# Designing a nanobody against dihydrofolate synthase

Target, dihydrofolate synthase from Euryarchaeota: MTSPSVVLLGMSRKADLKATLEPVVSAFSEGDRFPRVVLTEPKSGRNPAVSVDELSEVMRSMGVRQPTTIEKAPERAFEMAGGLAREIDAELLVIGSVYLVGDLLEYVVERNGLELWDELMAH

Starting nanobody: QVQLQESGGGLVQAGGSLRLSCAASGSISSIKLIGWYRQAPGKEREQVAGILGRRTLIYADSVKGRFTISRDNDTVYLQMNSLKPEDTAVYYCAAYTNLGGYLGSNATYWGQGTQVTVSS

In silico complex, binder last:
């Protein structure tokens, strides 16, 4: 059984970004299909976000040649990645700092939770 | 009321695998986010992985690529591969019926916890 996936990736600054991302990128290559990747920058937290440019460059240095989508604003990235996941009937994987998830959930609550919640529960 | 029961913890050598289970019962239709936290001795409880709604999966960067969260009916699983000694912790199943508490680690319901110990 083959399941495509869409990945929303956003990270806070780490001492060794490449070492942190290596297991993630390796996992992308082990699946049946390479996922559609959207890169973003968490807004909250003590440490600054890793820029989408740096994330993209590090992934490329590890051999990722598939296109990635860049959207710095977490809420827009979430809508874009979620829409893409629904379009291709894929799971959405949110990977990164707890602050990325916090940004997304705060957005869900603020944006009149019923509408966005209905989308999260739909096919 | 929601009850959460973890199982599957234990002792494993570094590089090994474990699969945790969380059986949810009660008013489970009200759950918006369910998943796993862990707490190592002397450390704060931290988010590991979660399922938001039906098909949005959430992973902390420290475990992505090694851990996989999944659900089958009312049971949530955490498959843990390539385990390291720093993964040693008590693992808690947690469920949110209100998403406003997420950043404060204020899940609405918690399980009792299951110990995972990874030896070098």
């Amino acid at each position: 059984m083959t399941s495509p996936s869409v990945v929303l990736l956003g990270m806070s600054r780490k001492a060794d970004l490449k070492a942190t991302l290596e297991p993630v990128v390796s996992a992308f290559s082990e699946g049946d299909r390479f996922p559609r990747v959207v890169l973003t920058e968490p807004k909250s937290g003590r440490n600054p976000a890793v820029s989408v440019d740096e994330l993209s460059e590090v992934m490329r240095s590890m051999g990722v040649r598939q296109p990635t989508t860049i959207e710095k604003a977490p809420e827009r990235a979430f809508e874009m990645a979620g829409g893409l996941a629904r379009e291709i009937d894929a799971e959405l994987l949110v990977i990164g700092s707890v602050y990325l998830v916090g940004d997304l959930l705060e957005y869900v609550v603020e944006r009149n939770g019923l509408e966005l919640w209905d989308e999260l529960m739909a096919h | 009321q929601v009850q959460l029961q973890e199982s599957g913890g234990g002792l494993v050598q570094a590089g090994g695998s474990l699969r945790l289970s969380c059986a949810a019962s009660g008013s489970i239709s009200s759950i918006k986010l369910i998943g796993w936290y862990r707490q190592a001795p002397g450390k704060e409880r931290e988010q590991v992985a979660g399922i938001l709604g039906r098909r949005t999966l959430i992973y902390a960067d420290s475990v992505k690529g090694r851990f996989t969260i999944s659900r089958d009916n009312d049971t949530v699983y955490l498959q843990m591969n390539s385990l390291k000694p720093e993964d040693t912790a008590v693992y808690y199943c947690a469920a949110y019926t209100n998403l406003g508490g997420y950043l404060g680690s204020n899940a609405t319901y918690w399980g009792q916890g299951t110990q995972v110990t990874v030896s070098s």

The site is a target strand, L92 to G96, and the hydrophobic helical surface beside it, including V98, V101 and L105. The binder's CDR2 pairs with the strand, backbone to backbone, CDR3 rests on the helix, and framework D61 forms a salt bridge with target K14. Numbering is sequential along each chain and follows no antibody scheme. Structures and outcomes alike are computed rather than measured, with each effect drawn from comparing predicted interfaces. Each variant is built on the best design so far, the parent sequence.

1. L57P changes a CDR2 residue whose backbone hydrogen-bonds to target L92 and V94. If we introduce it, we see much looser predicted binding, with no reliable placement on the target. Proline has no amide hydrogen to donate, so it probably breaks the strand pairing.

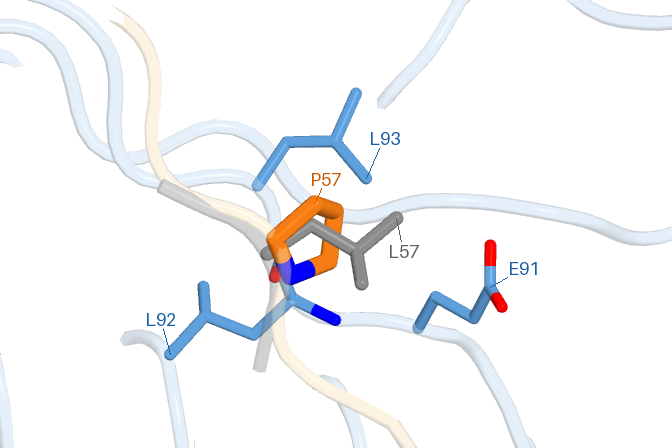
L57P overlaid on the parent pose, with the old side chain gray, the new one orange and target E91, L92 and L93 blue. In every panel, a dashed line is a polar contact in that particular model; the text follows the consensus of the predictions, so the two can differ.

2. R55H alters the CDR2 arginine that salt-bridges target D89 and lies against A90 and E91, while L99M alters a CDR3 residue grazing target L105. The change badly hurts predicted binding, and no convincing complex forms. Histidine, shorter and mostly neutral, likely loses the bridge, though either swap could be responsible.

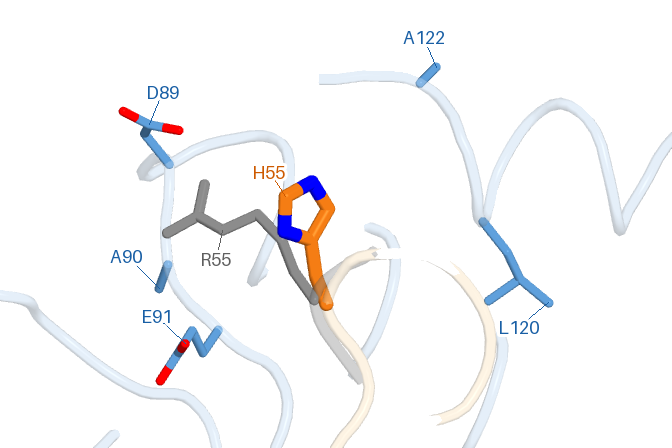
R55H overlaid on the parent pose, near target D89, A90 and E91.

3. K32Q and L52S replace a CDR1 lysine resting on target W117 and a CDR2 leucine touching target L105 and L120. Together they appear to impair modelled binding severely, leaving the pose uncertain. A small polar serine may cover those leucines poorly, but its effect is not isolated.

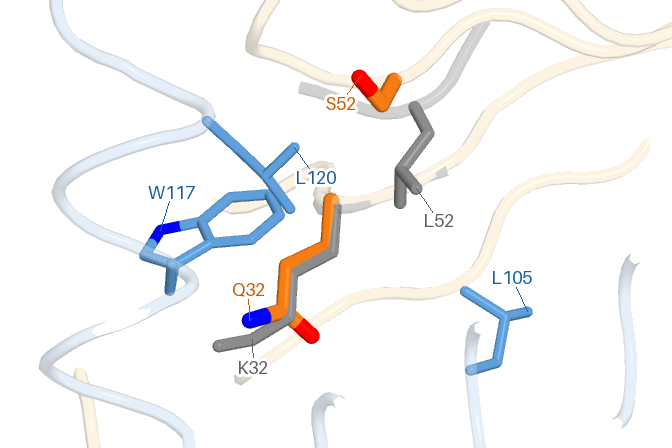
K32Q and L52S overlaid on the parent pose, with target L105, W117 and L120.

4. L57W and I58F put aromatics at the strand-pairing position and its neighbour, which touches target V101. This binder is predicted to fall far short of the parent sequence and finds no settled pose. Two adjacent large rings may crowd the strand as it sits here.

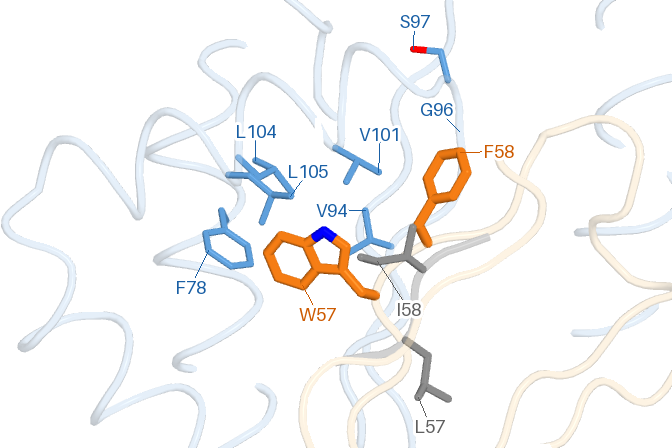
L57W and I58F overlaid on the parent pose, near target V94, V101 and L104.

5. Y102D and L103I change CDR3, where the tyrosine covers target V98, V101 and L105 and the leucine sits over target G102. With both swaps, we see looser predicted binding. Neither new residue keeps a steady contact, although binder L33, Q47 and I58 pick up target L105, V101 and V94, respectively. A carboxylate probably suits this greasy helix poorly.

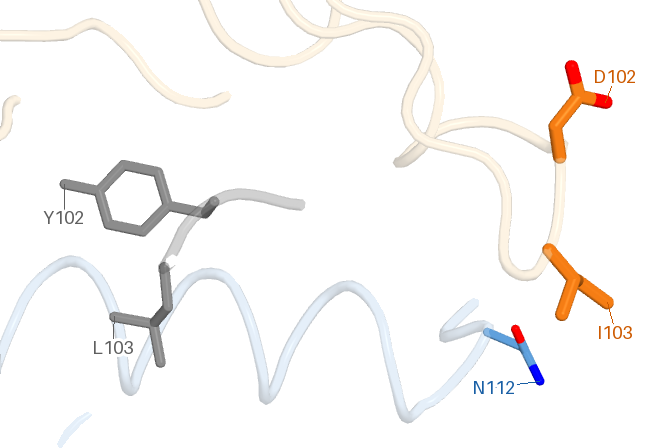
Y102D and L103I, with the parent overlaid on the new pose and target N112 drawn.

6. R54S shortens a CDR2 arginine that only brushes target L120 to H123, and L57K puts a charge on the residue paired with target L92 and V94. The change greatly hurts predicted binding, and the binder cannot be placed with confidence. Lysine can still pair through its backbone, so the contacts offer no clear explanation.

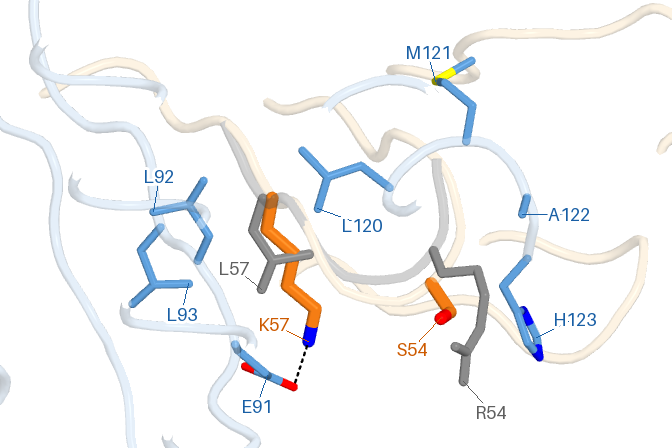
L57K and R54S beside target E91 to L93 and L120 to H123.

7. L33Q replaces a CDR1 leucine in glancing contact with target L105. It appears to impair modelled binding sharply, with no dependable pose. So slight a contact hardly explains this; perhaps the leucine supports the binder's own loops.

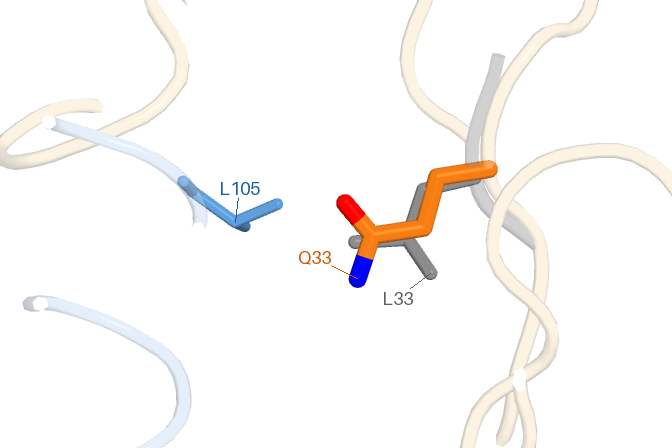
L33Q overlaid on the parent pose, beside target L105.

8. R55I exchanges the arginine bridging to target D89 for a branched hydrophobe. The binder with this swap is predicted to underperform the parent sequence by a wide margin, and its position is unresolved. Leaving D89 without a positive partner is a plausible cause.

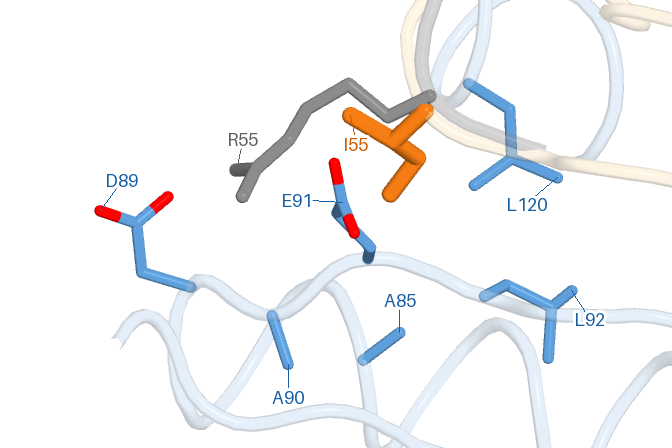
R55I with target D89, A90, E91 and L92.

9. R55M and L103V replace that same arginine and the CDR3 leucine over target G102. If we introduce both, predicted binding is far looser and no clear complex emerges. Methionine offers length without charge, which again suggests the salt bridge, though the shorter valine may contribute.

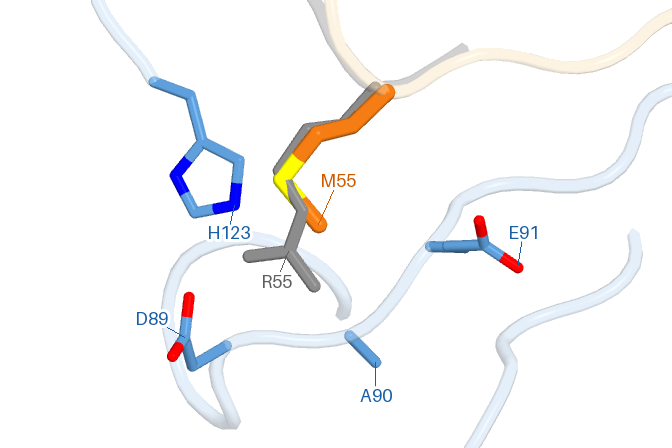
R55M with target D89, A90, E91 and H123.

10. L52V trims the leucine touching target L105 and L120. Y59N replaces a CDR2 tyrosine that lies on target L93 and I95 and pairs with the backbone of V94 and G96. The combined change hurts predicted binding heavily, giving no trustworthy pose. Lost hydrophobic surface at either position could account for it.

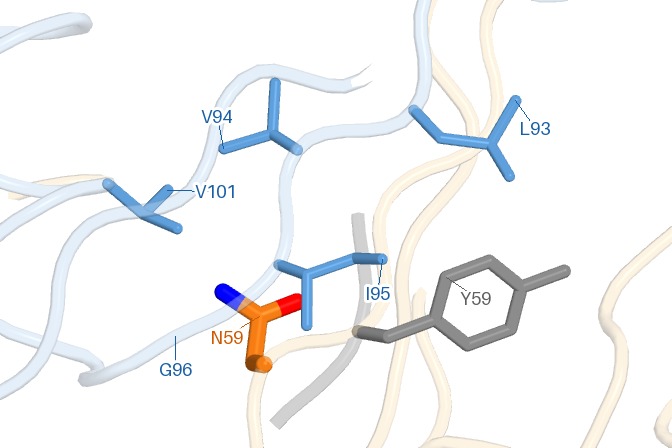
Y59N overlaid on the parent pose, along target L93 to G96.

11. T56L enlarges a CDR2 threonine against target L92, and Y102S removes the ring covering target V98, V101 and L105. The pair appears to impair modelled binding strongly, and the placement becomes unreliable. Uncovering the helix is a likely cost, with the leucine's share unknown.

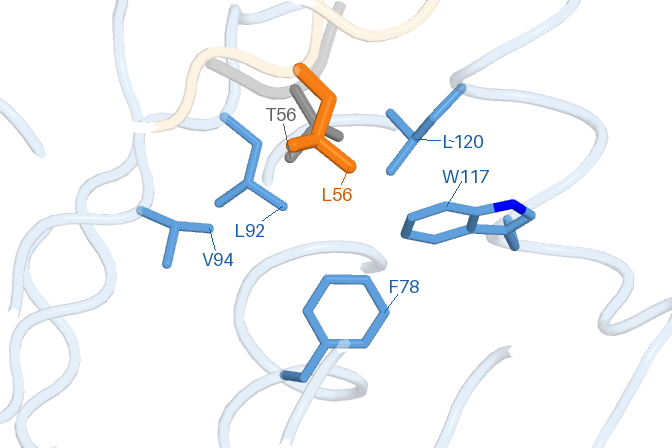
T56L among target F78, L92, V94, W117 and L120.

12. Y102A, on its own, takes that ring off target V98, V101 and L105. This binder is predicted to trail far behind the parent sequence. The alanine holds no stable contact, the pose shifts, and binder Y59 and L103 let go of target L93 and G102, respectively. The tyrosine seems to anchor CDR3 on the helix.

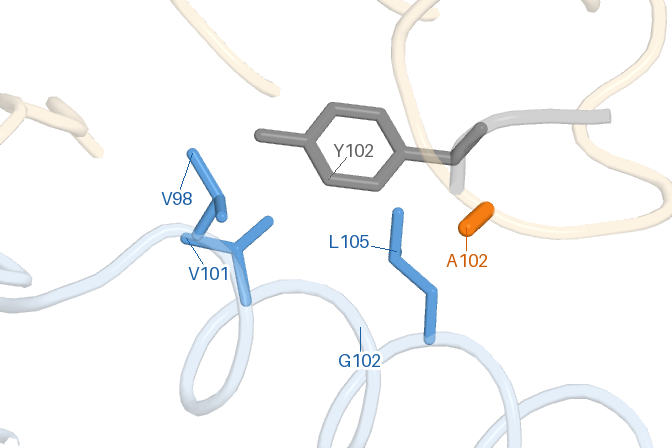
Y102A facing target V98, V101, G102 and L105.

13. R55V and Y59V replace the arginine bridging to target D89 and the tyrosine on target L93 and I95. If we introduce them, we see tighter predicted binding, and this becomes the parent sequence. The pose shifts: binder V55 meets target L92 and M121, and binder V59 meets target V98. Binder R54 takes over both the salt bridge to D89 and the backbone pairing with L92. Meanwhile binder K32 leaves target W117, and binder L52 trades target L105 and L120 for M121. CDR2 seems to have slipped by one residue, turning the strand-friendly valines toward hydrophobic surface while still giving D89 an arginine. Neither swap can take the credit alone.

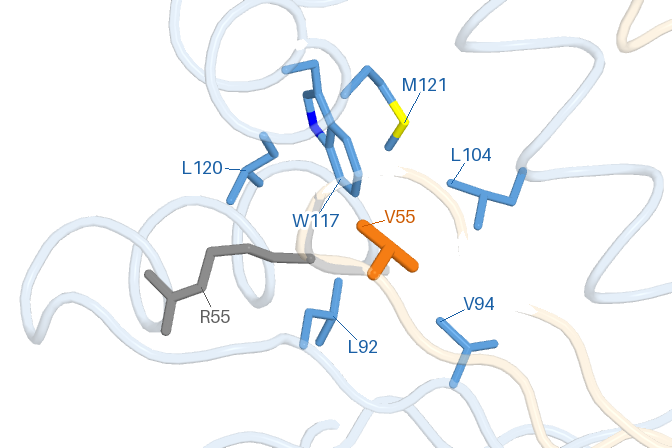
R55V, with the parent overlaid on the new pose, near target L92, V94 and M121.

14. G53F adds a ring to a CDR2 glycine that just skims target L120, M121 and H123. The change hurts predicted binding severely, and no credible pose remains. There may be no room for a ring, or the turn may need glycine's flexibility.

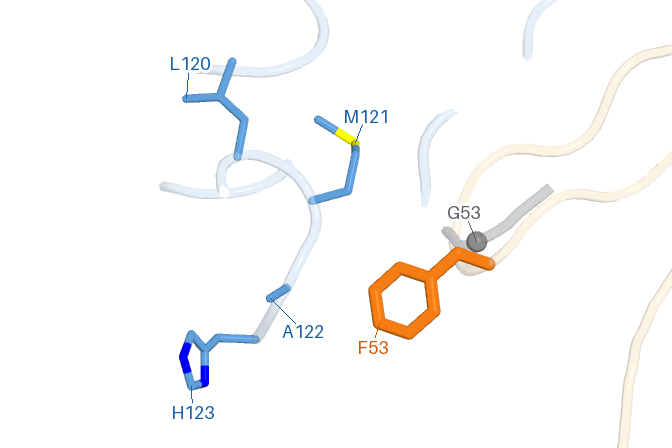
G53F beside target L120 to H123.

15. L57F enlarges a leucine that now lies against target V94 and V101. It appears to improve modelled binding and is carried forward. Phenylalanine keeps both partners, while binder Q47, V59 and D61 gain target V98, S97 and T20, respectively. Binder R54 loses target H123, and binder T56 loses one hydrogen bond to the backbone of target L92. The ring probably fills the space between strand and helix more fully. The earlier tryptophan was larger, came with I58F and was tried before the shift.

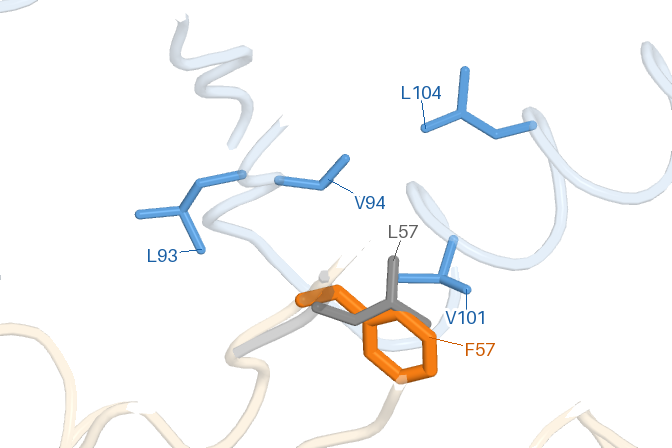
L57F with target L93, V94, V101 and L104.

16. V55G removes the side chain resting on target L92. The binder with it is predicted to do far worse than the parent sequence, with no well-defined pose. Glycine likely gives up that packing and loosens the strand.

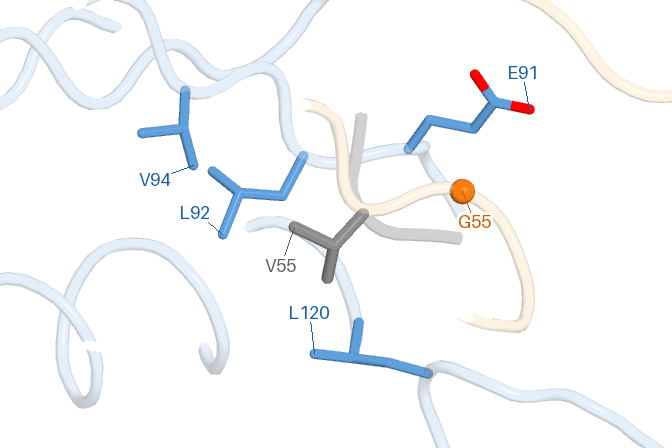
V55G overlaid on the parent pose, near target E91, L92, V94 and L120.

The best design is variant 15, carrying R55V, L57F and Y59V. Its interface is modelled with confidence, and its predicted binding is far better than that of the starting nanobody.

Final sequence: QVQLQESGGGLVQAGGSLRLSCAASGSISSIKLIGWYRQAPGKEREQVAGILGRVTFIVADSVKGRFTISRDNDTVYLQMNSLKPEDTAVYYCAAYTNLGGYLGSNATYWGQGTQVTVSS

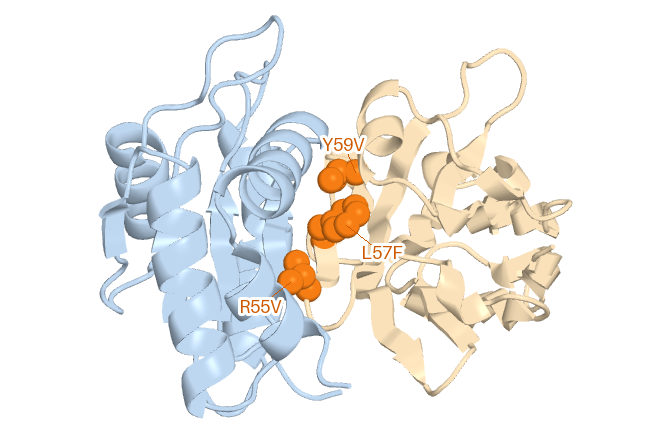
The whole final complex, with the target pale blue, the binder pale orange and the side chains changed by R55V, L57F and Y59V as orange spheres.

The predictions favor a binder that extends the target's sheet, with the backbones of binder T56 and I58 pairing with target L92, V94 and G96. Hydrophobic side chains alternate with those residues: valine at 55 against target L92, phenylalanine at 57 against target V94 and V101, and valine at 59 against target V98. Salt bridges flank the strand, from binder R54 to target D89 and from binder D61 to target K14. In CDR3, the favored arrangement is a large aromatic at 102 over target V101 and L105, with leucine at 103 over target G102.

The swaps to avoid, on these predictions, are proline or glycine in the pairing strand, a bulky ring at binder position 53, a small residue at 102, glutamine at 33, and probably any that leaves target D89 without a positive partner.